# Side-chain replacements in an antibody Fv against a BamA POTRA domain

Target, a POTRA domain of the outer membrane protein assembly factor BamA from Haemophilus influenzae: FVAKDIRVDGVQGDLEQQIRASLPVRAGQRVTDNDVANIVRSLFVSGRFDDVKAHQEGDVLVVSVVAK

Starting Fv: VH: EVQLVESGGGLVQPGGSLRLSCAASGFTFSKFLMNWVRQAPGKGLEWVGEILIKSLGYTTHYAESVKGRFTISRDDSKNSLYLQMNSLKTEDTAVYYCARQPRRRDYSSDPDYNMAPWGQGTTVTVSS VL: DIVMTQTPLSLSVTPGQPASISCKSSQSAPPLLAKVAYNWVLQKPGQSPQRLIYEISNRSSGVPDRFSGSGSGTDFTLKISRVEAEDVGVYYCMQFFQGTTFGQGTKLEIK

Backbone model:
Amino acid sequence: FVAKDIRVDGVQGDLEQQIRASLPVRAGQRVTDNDVANIVRSLFVSGRFDDVKAHQEGDVLVVSVVAK
Amino acid sequence: EVQLVESGGGLVQPGGSLRLSCAASGFTFSKFLMNWVRQAPGKGLEWVGEILIKSLGYTTHYAESVKGRFTISRDDSKNSLYLQMNSLKTEDTAVYYCARQPRRRDYSSDPDYNMAPWGQGTTVTVSS
Amino acid sequence: DIVMTQTPLSLSVTPGQPASISCKSSQSAPPLLAKVAYNWVLQKPGQSPQRLIYEISNRSSGVPDRFSGSGSGTDFTLKISRVEAEDVGVYYCMQFFQGTTFGQGTKLEIK
């Protein structure tokens, strides 16, 4: 799907910006299921989060994390 | 102590199949991304594939050289990792290692960061 | 698709002399993975591979302080300040920010 926007839940500030900079996609770009899987893998491998999820809500990509 | 023990290797003809197992102990297996890595005789290390954890859907990824022929699975209740190898080729001859993905926050107080995250290997020979 | 390129592929070193191994990644890791996704692995003769350096520059437990790792972006270096006979083996750099890729390996021998 084409993600009109990307929302990051569960953190704010510098860590949110690092997540956004680390995503393989930007707002306005096509997001594949493979992209979503790679996003959750990358955030998990970073070791910064107790929980990581990514899913589509309408035309928004939602990335949800629980920081350690 | 962290241990990874591979088994199931052997001699098989081209086109044959084998199933490798890796028994894990000394750590919480279900919390770790797991890998298969192989090493052909006299060659370097080659990543085979990975399997993610349950909360990430047990998603698998494979090296291009094995896609469609190899399948990685895990059984968290048995602390076990598996590699199903089908349509074997002579190029698949190697020692196969299971390897645990390191985790960042485990370093100074977690015994897991001090251990080599590799098993001893099991040998697969694909030959006529 | 990430290629890790090591140089040199072979080193022959007189005991007590320094050694240096370079590793270059075909792409930078994402910011969250910029350090965490790079390790050095040593395989001694007849042994399984073992982690030597993690997160670019941290020595694994039991690794002597004559080993040091450094680098950033796409360029990484492993140095041994004074090579000893026990250091023989094959050294691999690796990344795991996108799948897992090993360098070709650098064989260290004693001259």

The site was mostly helical. Target Arg41 formed a salt bridge with heavy Glu50 and hydrogen bonds with the CDR-L3 backbone, while heavy Ile53 and Leu56 covered target Phe44. Light Pro30 through Leu33 lay across the target helices around Ser22 and Val45. Heavy Arg103, Arg104 and Arg105 sat near the like charges of target Arg48 and Lys68.

All structures and outcomes were computed rather than measured, so each statement about binding is a prediction. Numbering is sequential along each chain, and each mutant was compared with its parent, the best design up to that point.

## Heavy Asp106 to Gly and Tyr107 to Asn

Predicted binding held steady, and the starting design remained the parent. Neither CDR-H3 position had a lasting target contact before or after. Elsewhere, heavy His61 gained a hydrogen bond to target Asn38 and heavy Arg105 left target Lys68, with no evident net benefit.

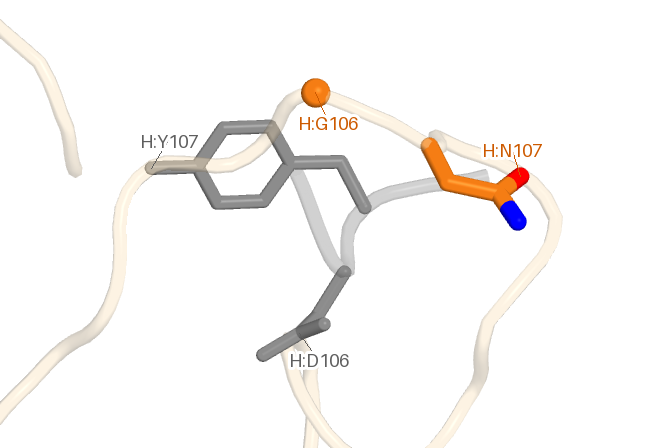
Heavy Asp106 to Gly and Tyr107 to Asn, with the old binder overlaid on the new pose, old side chains gray, new ones orange and no target residue (otherwise blue) close enough to draw. Throughout, dashed lines are the polar contacts of just the one model drawn; the text follows the consensus of the predictions, so the two can differ.

## Heavy Tyr107 to Asn, light Lys35 to Asp

Predicted affinity went up slightly, and this mutant became the parent. Neither position touched the target steadily, but heavy Arg104 gained hydrogen bonds to the backbone of target Val45 and Ser46. Trading lysine for an acid may have suited this basic site, although that replacement was never tested alone.

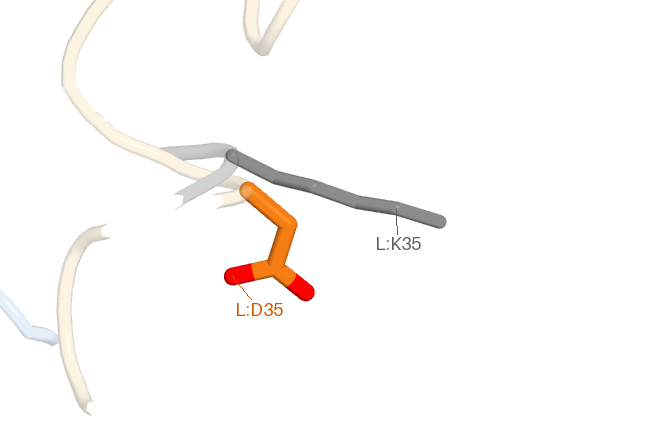
Light Lys35 to Asp, with no target residue close enough to draw.

## Heavy Leu52 to Ala, Arg103 to Tyr and Asn107 to Tyr, light Gly99 to Pro

This mutant's computed affinity sank below the parent's, and it was dropped. The new tyrosines reached target Phe44, Val45 and Arg48. However, the short heavy Ala52 lost target Arg41, and light Pro99 rested against that arginine without glycine's backbone hydrogen bond. A poorer fit around it may have outweighed the aromatic contacts.

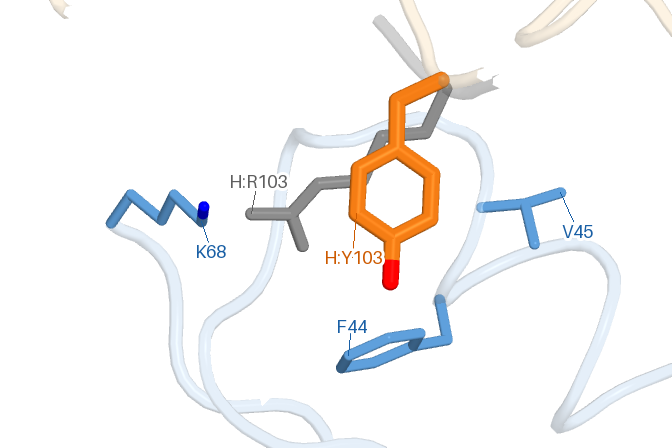
Heavy Arg103 to Tyr, with target Phe44, Val45 and Lys68.

## Heavy Glu50 to Gln and Leu56 to Ile, light Pro30 to Ser and Pro31 to Arg

The predicted verdict was neutral, so the parent stayed. Heavy Gln50 held target Arg41 by a hydrogen bond instead of a salt bridge, while light Arg31 found a possibly compensating salt bridge with target Asp14. Heavy Ile56 kept target Val40 but exchanged Phe44 for Val36, and light Ser30 still touched target Ser22.

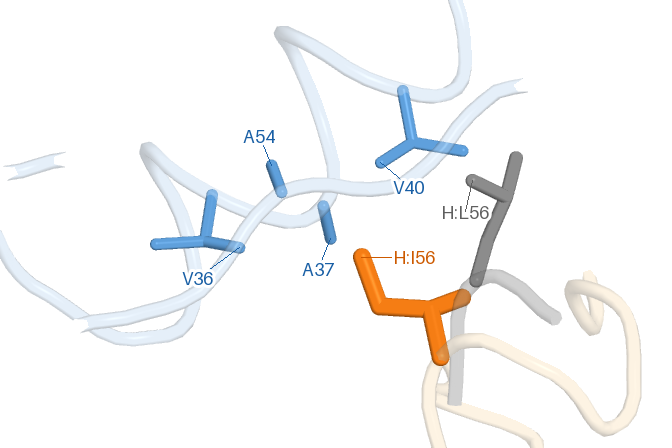
Heavy Leu56 to Ile, with the old binder overlaid on the new pose beside target Val36, Ala37, Val40 and Ala54.

## Heavy Lys31 to Val, light Pro31 to Val

In the prediction, this pair performed worse than the parent and was set aside. Heavy position 31 only grazed target Phe44 either way. Light Val31 traded proline's packing against target Ala21 and Ser22 for contact with Gln18 and a backbone hydrogen bond to Ser22. Heavy Arg104 also lost its bonds to target Val45 and Ser46, which may have contributed.

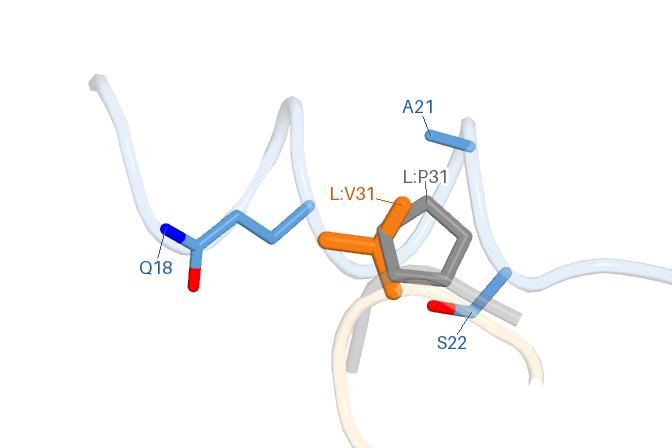
Light Pro31 to Val, with target Gln18, Ala21 and Ser22.

## Heavy Thr59 to Trp, light Leu32 to Asn

Modelled binding strength persisted, and the parent was retained. Light Leu32 had nestled among target Gln18, Ile19, Ser22 and Phe49. Asparagine gave up most of that packing but kept the backbone bond and added hydrogen bonds to target Ser22 and Ser42. These bonds, or the larger heavy Trp59 lying against target Asp33 and Ala37, perhaps made up the difference.

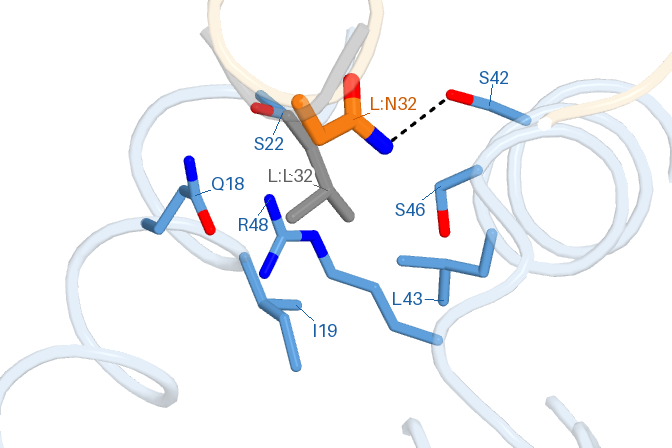
Light Leu32 to Asn, among target residues including Ile19, Ser22 and Ser42.

## Heavy Tyr58 to Gly and Asp110 to Asn

Predicted binding improved slightly, and both replacements were carried forward. Neither position had a steady target contact. Heavy Leu52 moved from target Arg41 to Phe44 and light Leu32 reached target Leu43, while CDR-H3 lost contacts with target Val45. Glycine may have let CDR-H2 settle differently, but the contacts gave no clear cause.

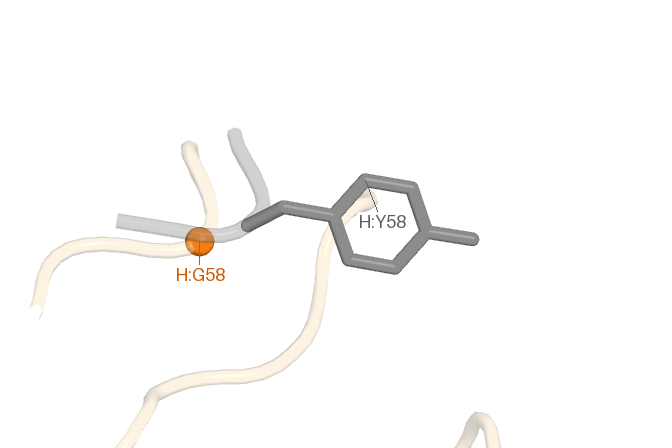
Heavy Tyr58 to Gly, with no target residue in drawing range.

## Heavy Asn114 to Tyr and Met115 to Glu

Predicted affinity was flat, and the parent stood. Both positions stayed off the target, and a hydrogen bond from heavy Arg104 to the backbone of target Ser46 appeared without evident benefit.

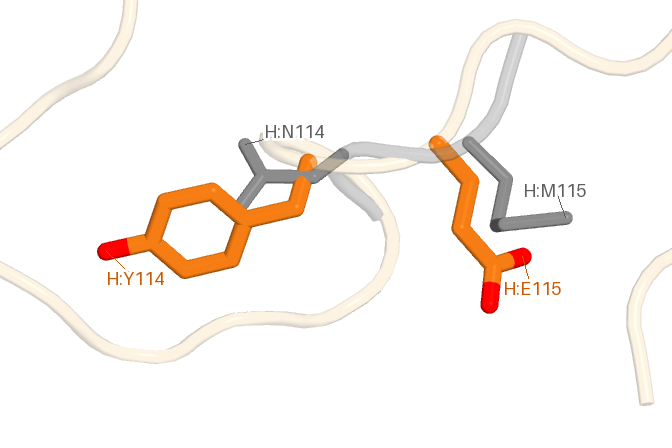
Heavy Asn114 to Tyr and Met115 to Glu, with no target residue near enough to show.

## Heavy Asp106 to Gly and Asp112 to Asn

Computed affinity stayed level with the parent's, so neither replacement was kept. The two acids had no stable partner on the target, nor did their substitutes, which may be why removing them mattered little.

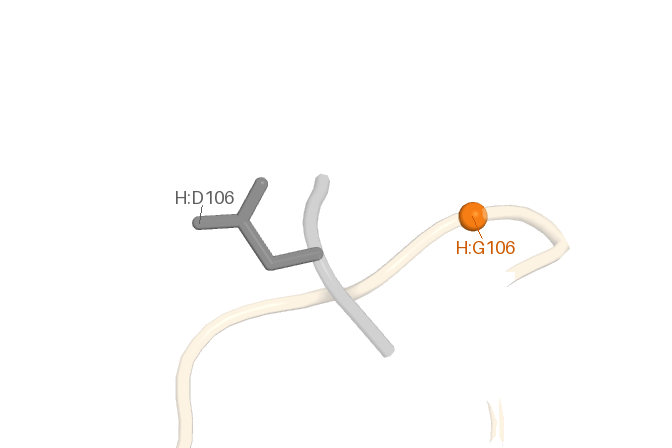
Heavy Asp106 to Gly, with the old binder overlaid on the new pose and no target residue in range.

## Heavy Arg103 to Glu and Asn114 to Tyr

The computed result was neutral, leaving the parent in place. Heavy Glu103 removed a like charge near target Lys68 and leaned on target Phe44, while heavy Tyr114 made no lasting contact. Any relief of repulsion was apparently small or offset, perhaps by heavy Arg104 leaving target Gly47.

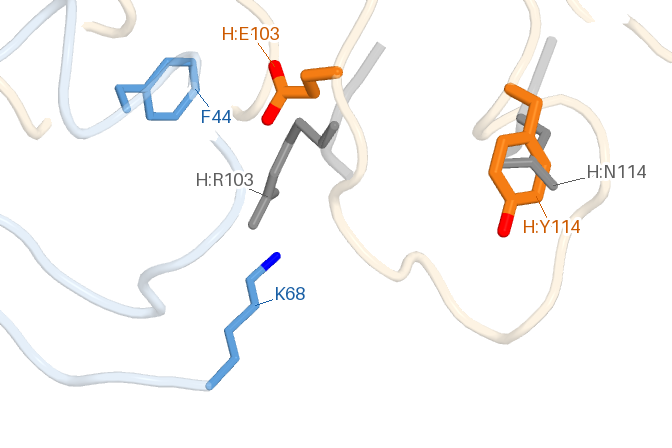
Heavy Arg103 to Glu and Asn114 to Tyr, with target Phe44 and Lys68.

## Heavy Glu50 to Tyr, light Pro31 to Gln

This mutant was predicted to perform worse than the parent and was discarded. Heavy Tyr50 hydrogen-bonded to the backbone of target Ala37 and Asn38 but could not form the salt bridge to Arg41. Light Gln31 kept almost none of proline's packing. The pose shifted and heavy Leu52 and Ile53 came off target Phe44, so several losses probably combined.

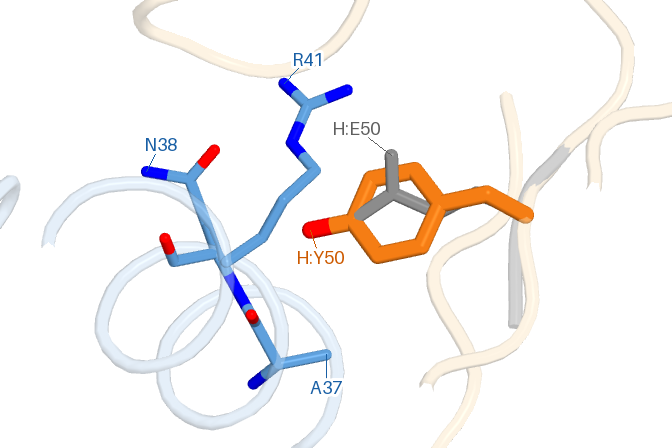
Heavy Glu50 to Tyr, with the old binder overlaid on the new pose beside target Ala37, Asn38 and Arg41.

## Light Leu32 to Ser and Val36 to Thr

Expected binding strength shrank sharply, and the parent stayed. Light Leu32 had filled a space among target Gln18, Ile19, Leu43, Ser46 and Phe49, whereas light Val36 only brushed target Ser46. The mutant could not be placed reliably, so its contacts were unknown. Serine may have been too short to supply either leucine's packing or asparagine's hydrogen bonds, though light Thr36 could have shared the blame.

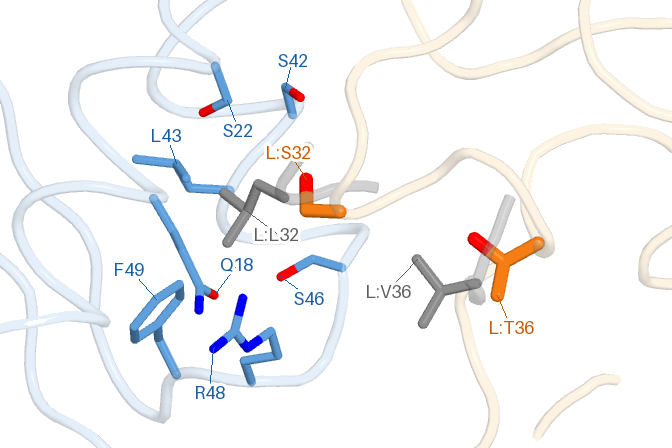
Light Leu32 to Ser and Val36 to Thr, with target residues including Ser22, Leu43, Ser46 and Phe49.

## Heavy Asn114 to Tyr, light Gly99 to Leu

Predicted binding deteriorated, and the pair was dropped. Light Leu99 preserved the backbone hydrogen bond to target Arg41, but heavy Leu52 slid from target Phe44 back to Arg41. Heavy Tyr114 again had no steady contact and had appeared in neutral mutants, making bulk at light position 99 the likelier cause.

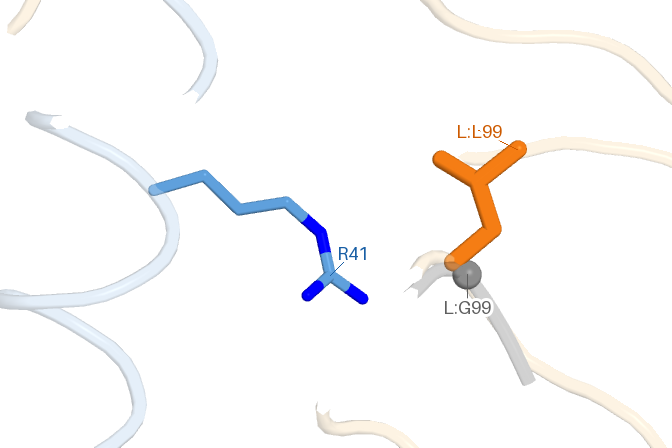
Light Gly99 to Leu, with target Arg41.

## Heavy Arg103 to Glu, Asp106 to Gly, Tyr113 to Asp and Met115 to Glu

Predicted affinity went up, and this mutant became the parent. Heavy Glu103 removed a like charge beside target Lys68 while scarcely touching it, and the other replacements made no steady contact. Heavy Thr59 and His61 gained packing against target Ala37 and Arg41 respectively, and heavy Arg104 bonded to the backbone of target Ser46.

A more negative CDR-H3 plausibly suited the basic surface. Only heavy Asp113 had not already appeared in a neutral mutant, but its effect could not be separated from that of the combination.

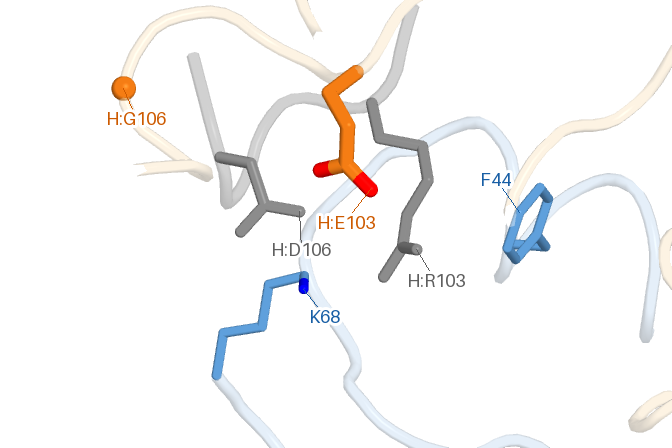
Heavy Arg103 to Glu and Asp106 to Gly, with target Phe44 and Lys68.

## Heavy Glu50 to Trp and Glu103 to Tyr

Modelled affinity fell below the parent's, and neither replacement was kept. Heavy Trp50 lay against target Arg41 without a salt bridge. Heavy Tyr103 reached target Phe44, but heavy Leu52 left it. Aromatic packing seemed a poor exchange for acids facing a basic site.

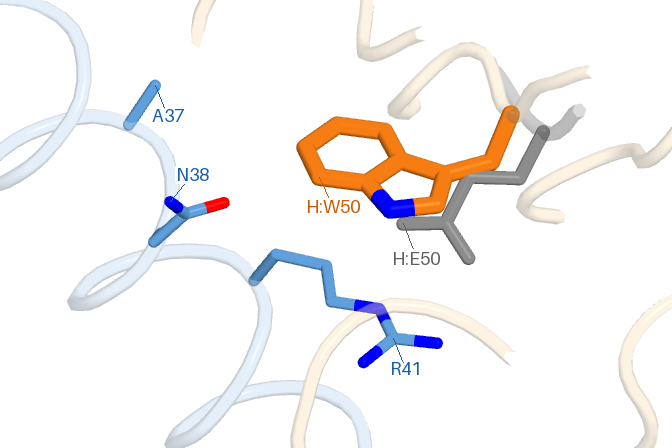
Heavy Glu50 to Trp, with target Ala37, Asn38 and Arg41.

## Heavy Ile53 to Tyr, light Leu33 to Thr, Val36 to Ile and Gln98 to Glu

The predicted verdict was a large loss, and the parent stood. Light Leu33 had spanned target Ser42, Val45 and Ser46, whereas the shorter, more polar threonine reached only Ser46, as did light Ile36. Light Glu98 remained marginal to target Arg41. Heavy Tyr53 kept target Phe44, but neighbouring heavy Leu52 and Leu56 lost target Phe44 and Val40 respectively. Poorer hydrophobic packing by both chains was a plausible cause.

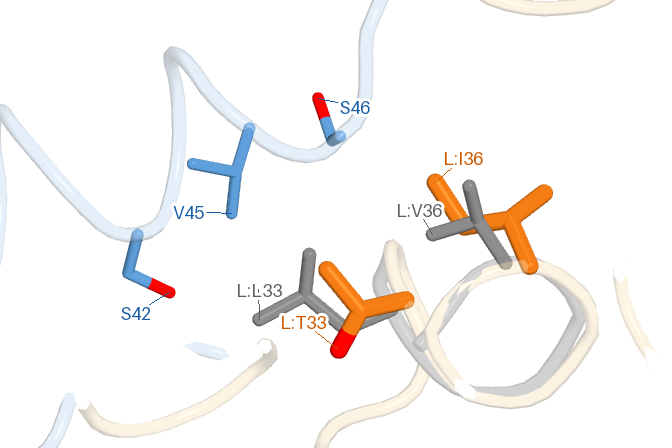
Light Leu33 to Thr and Val36 to Ile, with target Ser42, Val45 and Ser46.

## Heavy Leu33 to Asp and Leu52 to Phe

As modelled, this pair performed far worse than the parent and was discarded. Both leucines had rested on target Phe44. Heavy Asp33 hardly reached it, heavy Phe52 lay on target Arg41 instead, and heavy Ile53 lost the ring too. Added charge and bulk probably broke up this hydrophobic cluster.

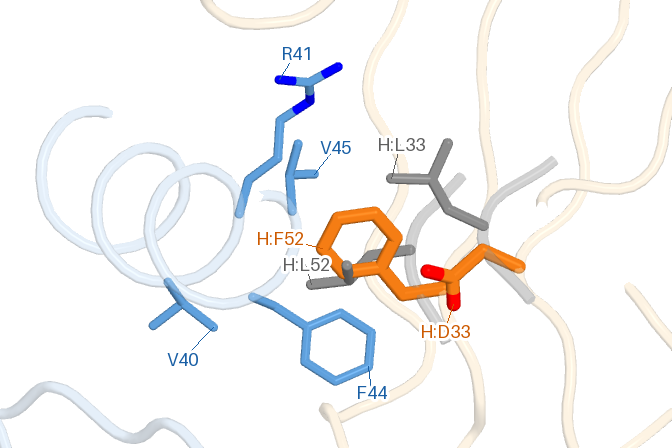
Heavy Leu52 to Phe and Leu33 to Asp, with target Val40, Arg41, Phe44 and Val45.

## Heavy Leu33 to His and Thr59 to Ile

Predicted binding strength shrank greatly, and the parent was retained. Heavy Ile59 met target Ala37 as threonine had. The more polar heavy His33 sat against target Arg41 rather than Phe44, which heavy Leu52 and Ile53 also left. Together with the preceding mutant, this suggested that heavy Leu33 supported the cluster, though it was never replaced alone.

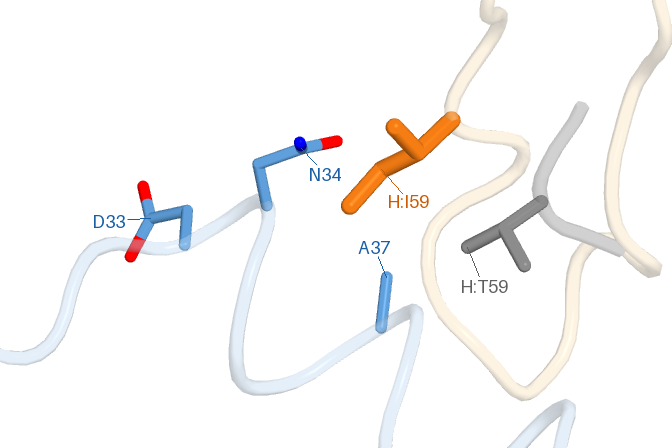
Heavy Thr59 to Ile, with target Asp33, Asn34 and Ala37.

## The final design

The best design overall: VH: EVQLVESGGGLVQPGGSLRLSCAASGFTFSKFLMNWVRQAPGKGLEWVGEILIKSLGGTTHYAESVKGRFTISRDDSKNSLYLQMNSLKTEDTAVYYCARQPERRGNSSNPDDNEAPWGQGTTVTVSS VL: DIVMTQTPLSLSVTPGQPASISCKSSQSAPPLLADVAYNWVLQKPGQSPQRLIYEISNRSSGVPDRFSGSGSGTDFTLKISRVEAEDVGVYYCMQFFQGTTFGQGTKLEIK

It carried heavy Tyr58 to Gly, Arg103 to Glu, Asp106 to Gly, Tyr107 to Asn, Asp110 to Asn, Tyr113 to Asp and Met115 to Glu, plus light Lys35 to Asp. It was predicted to bind far better than the start, with a confidently modelled interface. Light Asp35 now formed a salt bridge with target Arg48, and heavy Asn107 bonded to the backbone of target Gly47. Neither contact had been present when those residues were introduced.

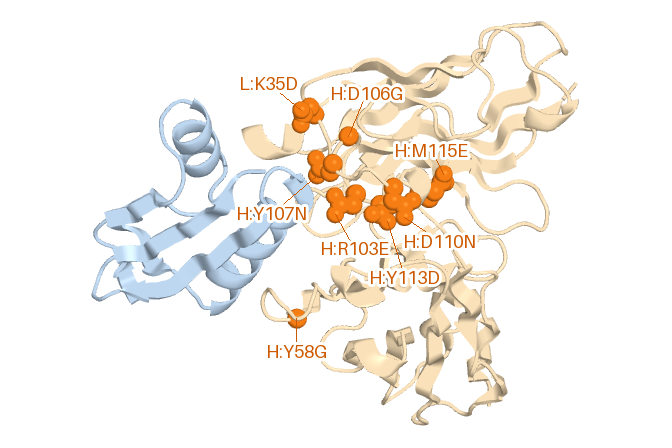
The final complex, with the target pale blue, the binder pale orange and side chains that differ from the start as orange spheres.

## What this target wants from a binder

The predictions favored aliphatic side chains at heavy positions 33, 52, 53 and 56 around target Phe44 and Val40. Target Arg41 was well served by heavy Glu50 and the backbone of light Phe96 and Gly99. On the light chain, they also favored keeping Pro31, Leu32 and Leu33 against the helices. Heavy Gln50, light Arg31 and light Asn32 were tolerated in combinations where they made polar contacts of their own.

The predicted gains came from outside this core, with a net shift toward negative charge that included light Asp35 near target Arg48 and heavy Glu103 near target Lys68. The predictions disfavored mutants with aromatics at heavy position 50, polar residues at position 33 of either chain, proline or leucine at light position 99, or light Ser32 with Thr36. Because every mutant combined replacements, these preferences at single positions remain inferences.